# Reading an Interface: a Nanobody Against Shikimate Kinase

The target is bacterial shikimate kinase, an enzyme on the route to the aromatic amino acids. The binder is a nanobody, a single antibody domain that meets its target mainly through three loops, the CDRs. Every structure here is a computed model, and every change in binding is a model's score of a predicted interface, not a laboratory measurement.

Target sequence: MERLVLIGVMCSGKSTVGRLAAERLDWDFVDFDDAIEHDHNQRIADIFRDHGESHFRGLEAKMTAKMAGSRDVVLAPGGGWVTQPALVDQLRPGGLIVWLRVQAEAALERHLRQATVERPLLATDDPLGVVHSVLSERRPLYEVADAVIETDSLTPDEVAAEIVRLMRQHDS

Starting nanobody sequence: QVQLVESGGGLVQVGGSLRLSCVVSGSTFILLPMGWYRQAPGKRREMVADIRNTGSPKYAGSVKGRFTISRDNAKKTSYLQMNNVKPEDTGVYYCRLTQGEDYWGQGTQVTVSS

Predicted complex (target, then binder):
Amino acid sequence: MERLVLIGVMCSGKSTVGRLAAERLDWDFVDFDDAIEHDHNQRIADIFRDHGESHFRGLEAKMTAKMAGSRDVVLAPGGGWVTQPALVDQLRPGGLIVWLRVQAEAALERHLRQATVERPLLATDDPLGVVHSVLSERRPLYEVADAVIETDSLTPDEVAAEIVRLMRQHDS
Amino acid sequence: QVQLVESGGGLVQVGGSLRLSCVVSGSTFILLPMGWYRQAPGKRREMVADIRNTGSPKYAGSVKGRFTISRDNAKKTSYLQMNNVKPEDTGVYYCRLTQGEDYWGQGTQVTVSS
């Protein structure tokens, strides 16, 4: 395997785990949302507001095409990237797609600890119910993954170590 | 289009120091490793240093301990700090960025004099 793709909902730990896995592999790490923001000098939320969701999905498609055939890299697309199955197919050859699975309770707890990050969907009187609904809607999309890691009881470093073991077991 | 512009080259005395900069314009800097290569007259271009976008550096054996590569992602810039330079460090220094294909700068001349 020459590429690792981490998928999962927001607060599943993709960026933190992805950086640690990249360090263990001596690979580069790319968070798609950060790269898109950096390239366009604009926050994701502002891109949605100014240009619409469809435009943002187009930027994800362009980023995916740039990374197709890439080597020695860990990629972390945003949580909604899997809604575009053709993009998944572009990164699968030579790559391992790993779902970082998180339970609704853990995802909410991680969100609440991230005080500087605003998530409007969770600004309600039943934020746990909202997280359950989002996870339920997205679970079938994430099942395209080649492997799943349950992250709830693992530290980010333990998750990264498990990812590296999975990569080496696939012997590519 | 991605463009790479090196600067900071020039004349430096043996044992001296020089700092090279490479500014990247375009949409892709944060994604990929950056490198510094050099070419002496009559020789092939050779790797001097690489740096992962995570900040992990690698060096050619001939410069390890004397040169330091770094990057500033916010400024889209790579730096090569050259210390204790030697006559064999003379050459044209190129920065490199890989994004599916290789992108190279125009080069900056470094001349080490006694």

Residues are numbered sequentially along each chain, so nanobody numbers may differ from standard antibody schemes.

In the starting model, CDR1 and CDR2 cover a target surface rich in acidic residues. From CDR2, the nanobody's Arg52 forms salt bridges with the target's Asp26 and Asp28, and its side chain hydrogen-bonds to the backbone of Asp26. Lys58 forms another salt bridge with Asp26. Asn53 hydrogen-bonds through its own backbone to Asp28 and through its side chain to the backbone of Phe29. From CDR1, Ile30 rests against the target's His38, Leu31 against Val30 and Met63, and Pro33 against Asp28. Framework residues Asn73 and Lys76 also touch His38.

Each candidate below is compared with the parent, the best design so far. The first parent is the starting nanobody.

## K58Q

Problem: Lys58 sits in CDR2. The mutation K58Q swaps its positive charge for a neutral, polar amide. What happens to computed binding?

Solution: K58Q is predicted to be deleterious, so the parent stays. Lys58 forms a salt bridge with the target's Asp26, whereas Gln58 has no reliably modelled position. A likely reason is charge: glutamine cannot form a salt bridge with an aspartate.

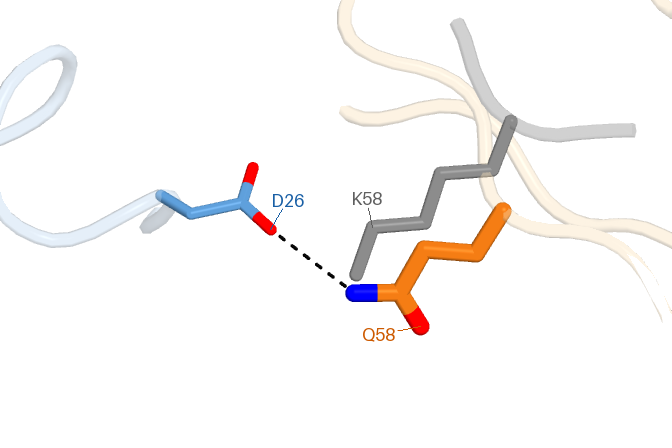
Close-up of K58Q with the target's Asp26; the old side chain is gray, the new one orange and the target's residue blue. Only one of the repeated predictions is pictured each time, with dashes for its possible hydrogen bonds; some don't hold up in repeat predictions, and the text doesn't count them.

## S27H and R52K

Problem: This candidate pairs S27H in CDR1, which brings in a larger aromatic ring, with R52K in CDR2, which exchanges one positive residue for another. How does the pair fare?

Solution: Computed binding goes down, and the parent is kept. Ser27 makes only slight contact with the target's Asp39, while Arg52 holds Asp26 and Asp28 and lies against Trp27. Neither replacement is placed with confidence. Lysine keeps the charge but has fewer hydrogen-bonding groups than arginine, which may matter here, though the two mutations cannot be separated.

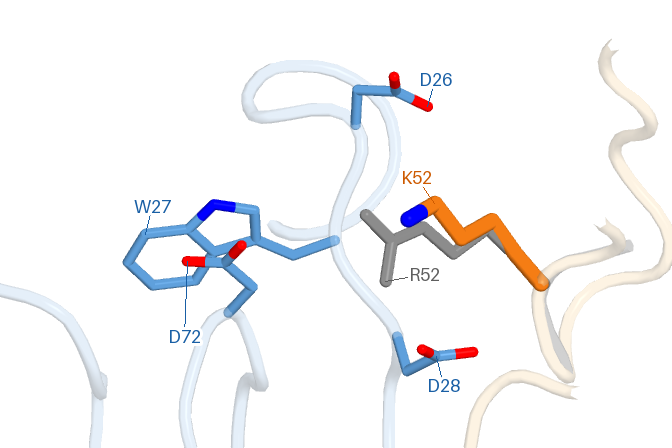
Close-up of R52K with the target's Asp26, Trp27, Asp28 and Asp72.

## R52I

Problem: Now position 52 changes alone. R52I replaces a long, charged side chain with a branched, greasy one. What does the model predict?

Solution: This mutation is predicted to be deleterious, and the parent does not change. Arg52's salt bridges to the target's Asp26 and Asp28, and its hydrogen bond to the Asp26 backbone, have no confident counterpart from Ile52. The probable cause is that isoleucine offers neither charge nor polarity to an acidic surface.

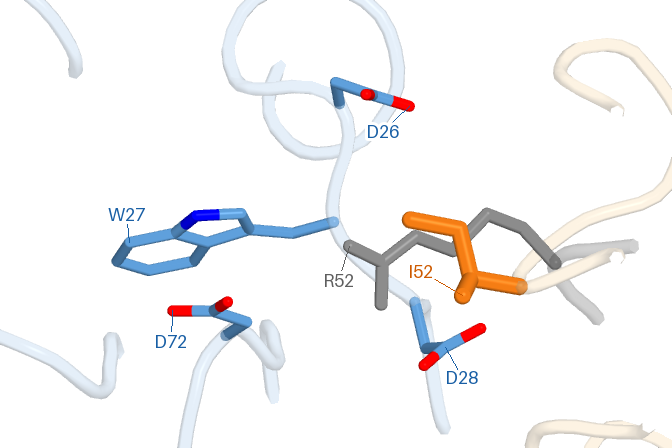
Close-up of R52I, laid onto the earlier design's pose, with the target's Asp26, Trp27, Asp28 and Asp72.

## S27R and N53G

Problem: S27R adds a positive charge in CDR1, while N53G removes the whole side chain of a CDR2 residue. Where does computed binding go?

Solution: It goes down, and the parent remains in place. Ser27 barely reaches the target's Asp39, and Arg27 gains no dependable contact in the model. Asn53 is the busier residue, bonded to Asp28 and to the backbone of Phe29. Glycine has no side chain to make the second of those bonds, which may contribute, but the pair leaves each mutation's share unknown.

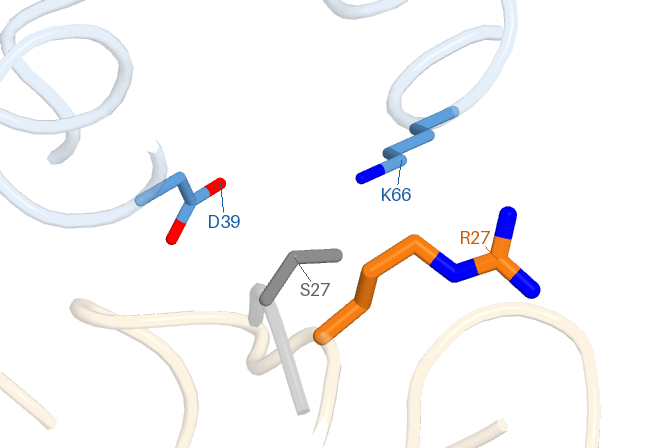
Close-up of S27R, laid onto the earlier design's pose, with the target's Asp39 and Lys66.

## T54L and K58T

Problem: Both mutations fall in CDR2. T54L trades a small polar residue for a larger nonpolar one, and K58T trades a long charged residue for a short neutral one. What is the combined effect?

Solution: The pair is predicted to be deleterious, so the parent holds. Thr54 only grazes the target's Ala22, Trp27, Asp28 and Phe29, while Lys58 makes the salt bridge to Asp26. Neither new side chain has a trustworthy position. Threonine's lack of charge opposite Asp26 is a plausible reason, although T54L may share the blame.

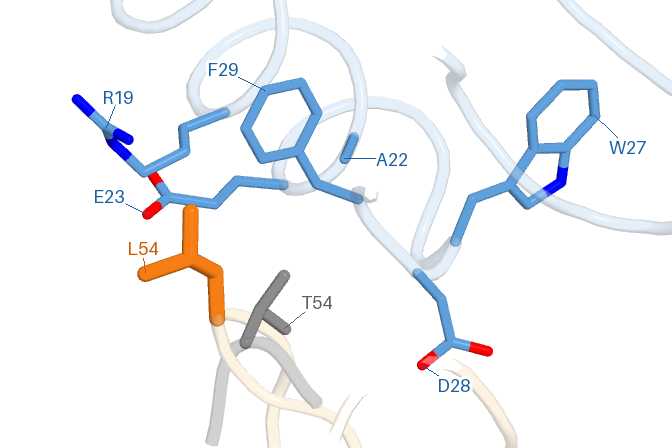
Close-up of T54L, laid onto the earlier design's pose, with the target's Arg19, Ala22, Glu23, Trp27, Asp28 and Phe29.

## P33L and S56N

Problem: P33L replaces a rigid ring in CDR1 with a flexible nonpolar side chain. S56N gives CDR2 a slightly longer polar residue. Does the pair shift computed binding?

Solution: Computed binding goes up by a large margin, and this double mutant becomes the parent. Pro33 merely rests against the target's Asp28, whereas Leu33 hydrogen-bonds to it through its backbone. Asn56 touches Glu23 and Asp26 lightly. Elsewhere, Arg52 exchanges its salt bridge with Asp26 for one with Asp72, Thr54's side chain gains a hydrogen bond to the backbone of Trp27, and Lys76 leaves His38. Proline's backbone has less hydrogen-bonding capacity than leucine's, which may explain part of the gain; the share due to S56N is unresolved.

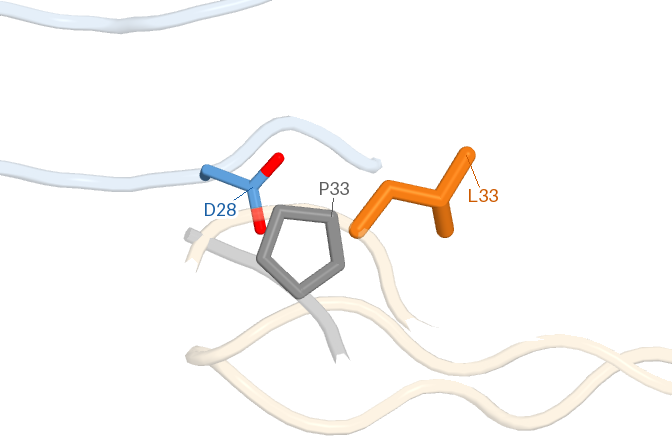
Close-up of P33L with the target's Asp28.

## L32M and R52K

Problem: L32M swaps one nonpolar CDR1 side chain for a longer, more flexible one. R52K returns, this time in the new parent. What follows?

Solution: Computed binding goes down, and the parent is retained. Met32 keeps Leu32's contact with the target's Asp28 and adds Val73. Lys52 still lies against Trp27 and Asp28, but the model no longer shows Arg52's salt bridges to Asp28 and Asp72 or its hydrogen bond to the Asp26 backbone. Those losses fit the decline, though L32M may also play a part.

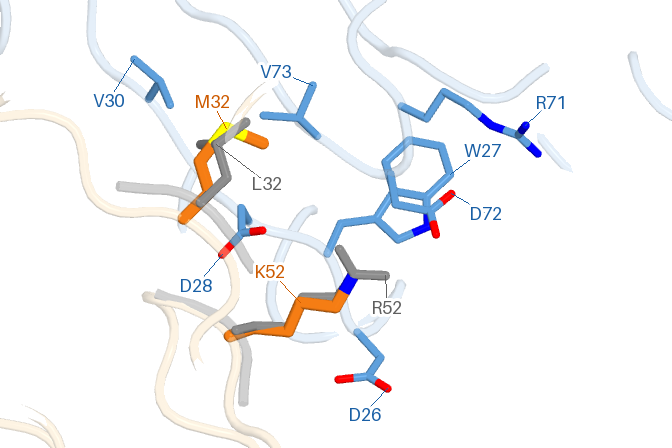
Close-up of R52K and L32M with the target's Asp26, Trp27, Asp28, Val30, Arg71, Asp72 and Val73.

## L32S

Problem: Here Leu32 in CDR1 changes by itself, to a small polar serine. How much does that matter?

Solution: L32S is predicted to be strongly deleterious, and the parent stands. Ser32 still touches the target's Asp28, as Leu32 does, and the neighboring Phe29 even gains a backbone hydrogen bond to Asp39. The contacts therefore do not account for so large a drop. Serine's smaller nonpolar surface is one possible reason.

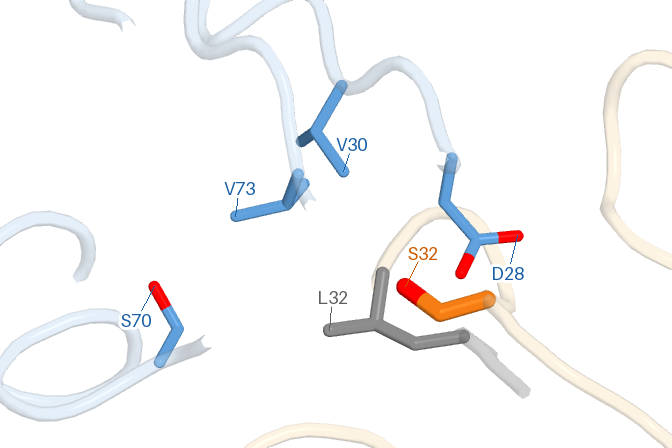
Close-up of L32S with the target's Asp28, Val30, Ser70 and Val73.

## N53S

Problem: N53S shortens a polar CDR2 side chain while keeping it polar. Is serine an adequate stand-in for asparagine?

Solution: Not by this prediction: computed binding goes down sharply, and the parent is unchanged. Ser53 keeps the backbone hydrogen bond to the target's Asp28 and the side-chain bond to the backbone of Phe29, and it even adds a side-chain bond to Asp28. Thr54 loses its bond to the Trp27 backbone. On paper this is nearly an even trade, so the contacts leave the size of the loss unexplained.

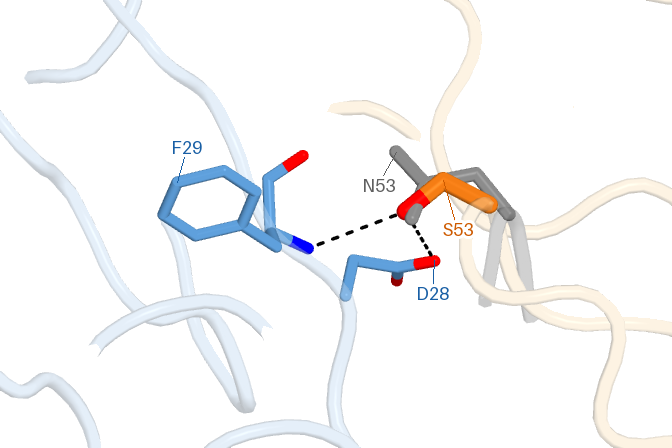
Close-up of N53S with the target's Asp28 and Phe29.

## T28N and L33V

Problem: Both mutations lie in CDR1. T28N exchanges one polar residue for another, and L33V trims a nonpolar side chain. What does the model make of them?

Solution: Together they are predicted to be deleterious, and the parent carries on. Asn28 brushes the target's Lys66 where Thr28 brushes Asp39. Val33 loses Leu33's backbone hydrogen bond to Asp28, keeping only slight contact. Nearby, Phe29 lets go of Met63 and Lys66, while Ile30 trades Ala35 for Met63. The lost bond at position 33 is a reasonable suspect, but not an isolated one.

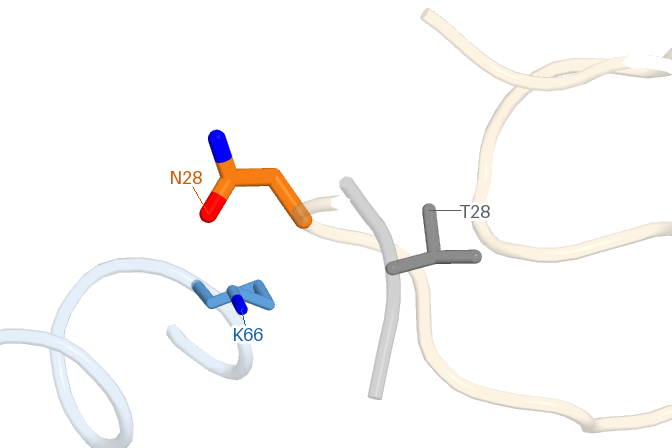
Close-up of T28N with the target's Lys66.

## T28A and F29I

Problem: T28A strips a polar group from CDR1, and F29I replaces an aromatic ring with a smaller nonpolar side chain. Which way does computed binding move?

Solution: It hardly moves. The pair is predicted to be neutral, and the parent is kept. Ala28 forms backbone hydrogen bonds to the target's Asp39 and Lys66, which Thr28 does not. Ile29 has much looser contact than Phe29, which lies against Asp39, Met63 and Lys66. Ile30 shifts from Ala35 to Met63 and Met67. Gains and losses may simply offset each other.

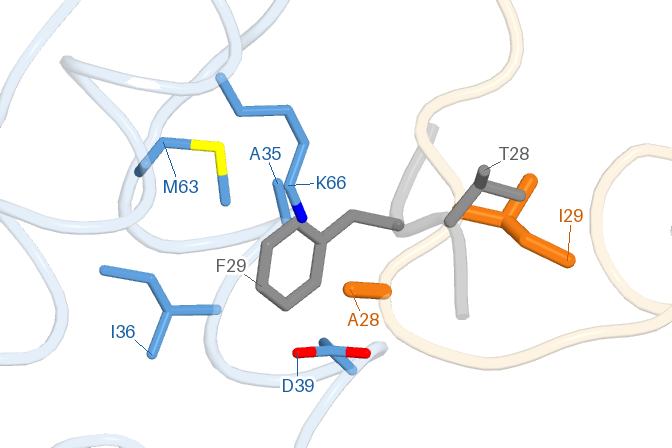
Close-up of F29I and T28A with the target's Ala35, Ile36, Asp39, Met63 and Lys66.

## R52K and N56K

Problem: Both mutations put lysine in CDR2: R52K keeps a positive charge, and N56K adds one. Does the acidic surface reward this?

Solution: Computed binding goes down by a wide margin, and the parent stays. Arg52 has salt bridges to the target's Asp28 and Asp72, while Asn56 lightly touches Glu23 and Asp26. Neither lysine is positioned reliably. Losing arginine's extra hydrogen-bonding capacity may be part of the cause; at least in this pairing, added positive charge does not make up for it.

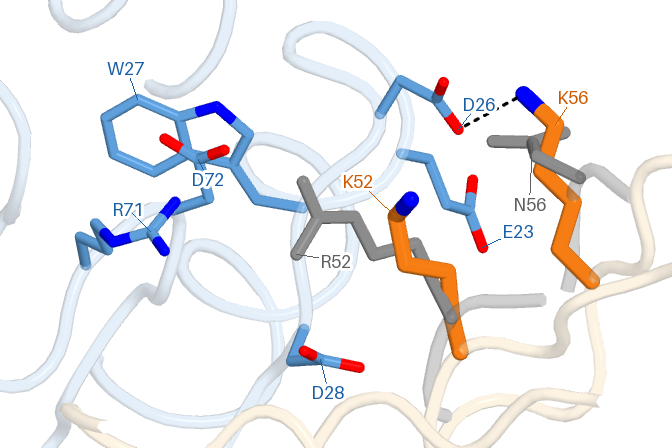
Close-up of R52K and N56K with the target's Glu23, Asp26, Trp27, Asp28, Arg71 and Asp72.

## R52Q and T54P

Problem: R52Q keeps a polar side chain in CDR2 but drops its charge. T54P places a rigid proline two residues along. What is the result?

Solution: The pair is predicted to be strongly deleterious, and the parent remains. Arg52 is bonded to the target's Asp26, Asp28 and Asp72, and Thr54's side chain to the backbone of Trp27. Neither replacement has a dependable pose. Glutamine cannot form salt bridges and proline's side chain cannot hydrogen-bond, so either change could be responsible.

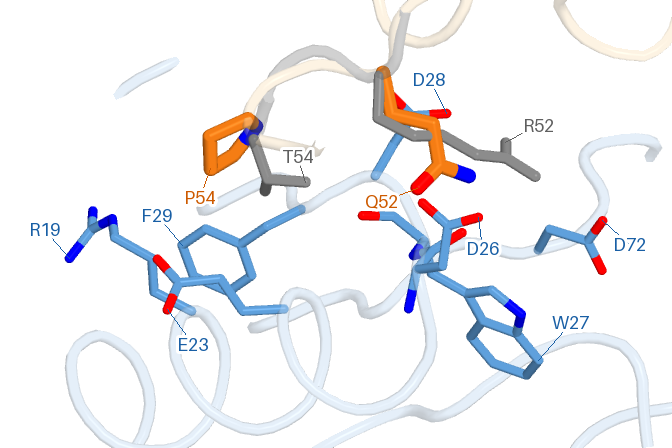
Close-up of R52Q and T54P, laid onto the earlier design's pose, with the target's Arg19, Glu23, Asp26, Trp27, Asp28, Phe29 and Asp72.

## P57T

Problem: Pro57 lies in CDR2 but has no lasting contact with the target. P57T makes this position polar and less rigid. Can such a mutation register at all?

Solution: It does: P57T is predicted to be beneficial, and it joins the parent. Thr57 has no steady target contact either, so any effect must be indirect. Among its neighbors, Asn56's side chain gains a hydrogen bond to the backbone of the target's Glu23, while Thr54 moves against Glu23 and gives up its bond to the Trp27 backbone. Relief from proline's rigidity may let the loop settle differently.

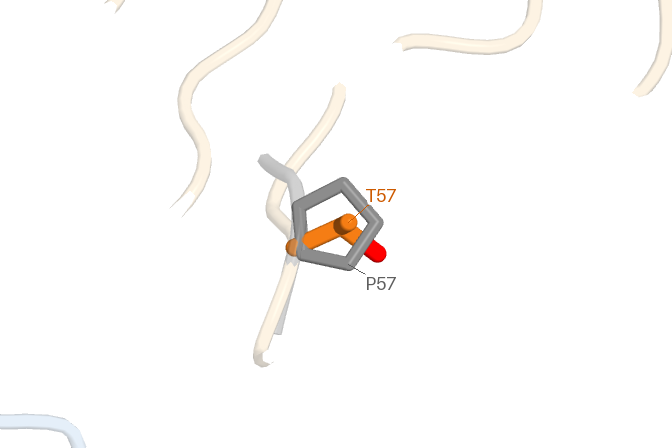
Close-up of P57T, with no target residue close enough to be drawn.

## L33G and R52K

Problem: L33G removes a nonpolar side chain from CDR1, and R52K again swaps arginine for lysine. How does the current parent respond?

Solution: Computed binding goes down, and the parent is preserved. Gly33 retains the backbone hydrogen bond to the target's Asp28. Lys52 still touches Asp26, Trp27 and Asp28 but lacks Arg52's salt bridges and side-chain hydrogen bond, and Lys58 loses its salt bridge with Asp26. The weaker polar network is a likely factor, with the missing leucine side chain another candidate.

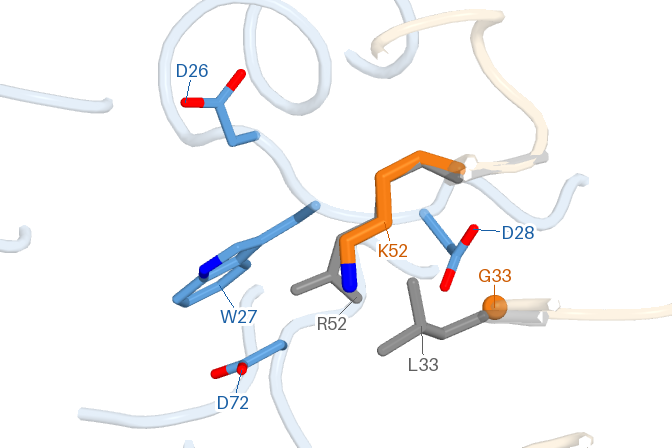
Close-up of R52K and L33G with the target's Asp26, Trp27, Asp28 and Asp72.

## T28E and F29Y

Problem: T28E introduces a negative charge in CDR1, and F29Y adds a hydroxyl group to an aromatic ring. What does the model predict for the two together?

Solution: They are predicted to be beneficial, and both enter the parent. Thr28 touches only the target's Asp39; Glu28 also reaches Lys66 and forms a salt bridge with it. Phe29 lies against Met63, Lys66 and Met67, whereas Tyr29 sits against His38 and makes a backbone hydrogen bond to Asp39. Ile30 gains contact with Val30. The opposite charges of Glu28 and Lys66 offer a natural explanation, but F29Y is not tested apart.

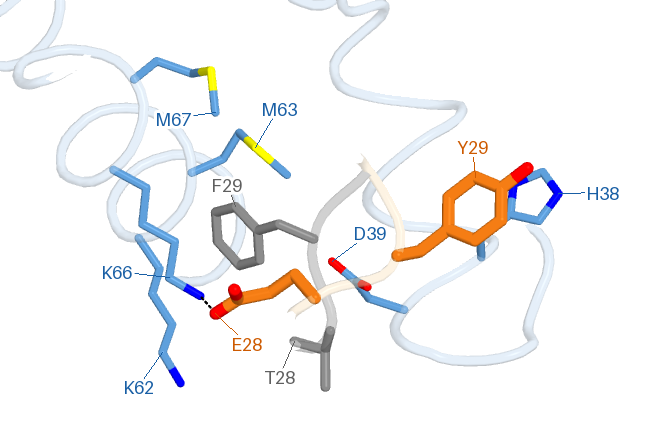
Close-up of F29Y and T28E with the target's His38, Asp39, Lys62, Met63, Lys66 and Met67.

## The final design

The last parent is the best design overall, with computed binding far above the starting nanobody's. It carries T28E, F29Y, P33L, S56N and P57T.

Final nanobody sequence: QVQLVESGGGLVQVGGSLRLSCVVSGSEYILLLMGWYRQAPGKRREMVADIRNTGNTKYAGSVKGRFTISRDNAKKTSYLQMNNVKPEDTGVYYCRLTQGEDYWGQGTQVTVSS

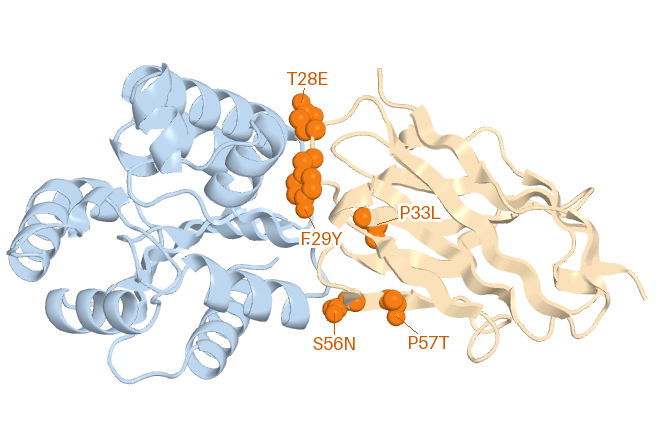
The whole final complex, with the target pale blue, the binder pale orange and the side chains that differ from the start shown as orange spheres.

## What this target wants from a binder

The predictions favor positive charge facing the target's acidic group of Asp26, Asp28 and Asp72. Position 52 wants arginine: isoleucine alone lowers computed binding, and every candidate with lysine or glutamine there does too, always with a second mutation present. Position 58 wants lysine for Asp26; glutamine alone is worse, as is threonine alongside T54L.

Position 53 favors asparagine. Serine alone costs a great deal, for reasons the contacts do not show. At position 32, leucine is preferred to serine, and a nonpolar side chain looks sensible. Position 33 does best with leucine, whose backbone bonds to Asp28, although every mutation there comes with a partner.

Around the target's Lys66 and His38, the favored pair is glutamate at 28 and tyrosine at 29, credited jointly. At 56, asparagine is part of a successful pair, and threonine at 57 helps without touching the target.

The predictions advise against giving up charge at 52 or 58, against assuming that lysine can replace arginine, and against trimming Leu32 or Asn53. They also suggest that contact lists alone are an incomplete guide: N53S keeps its bonds and falls sharply, while P57T touches nothing and rises.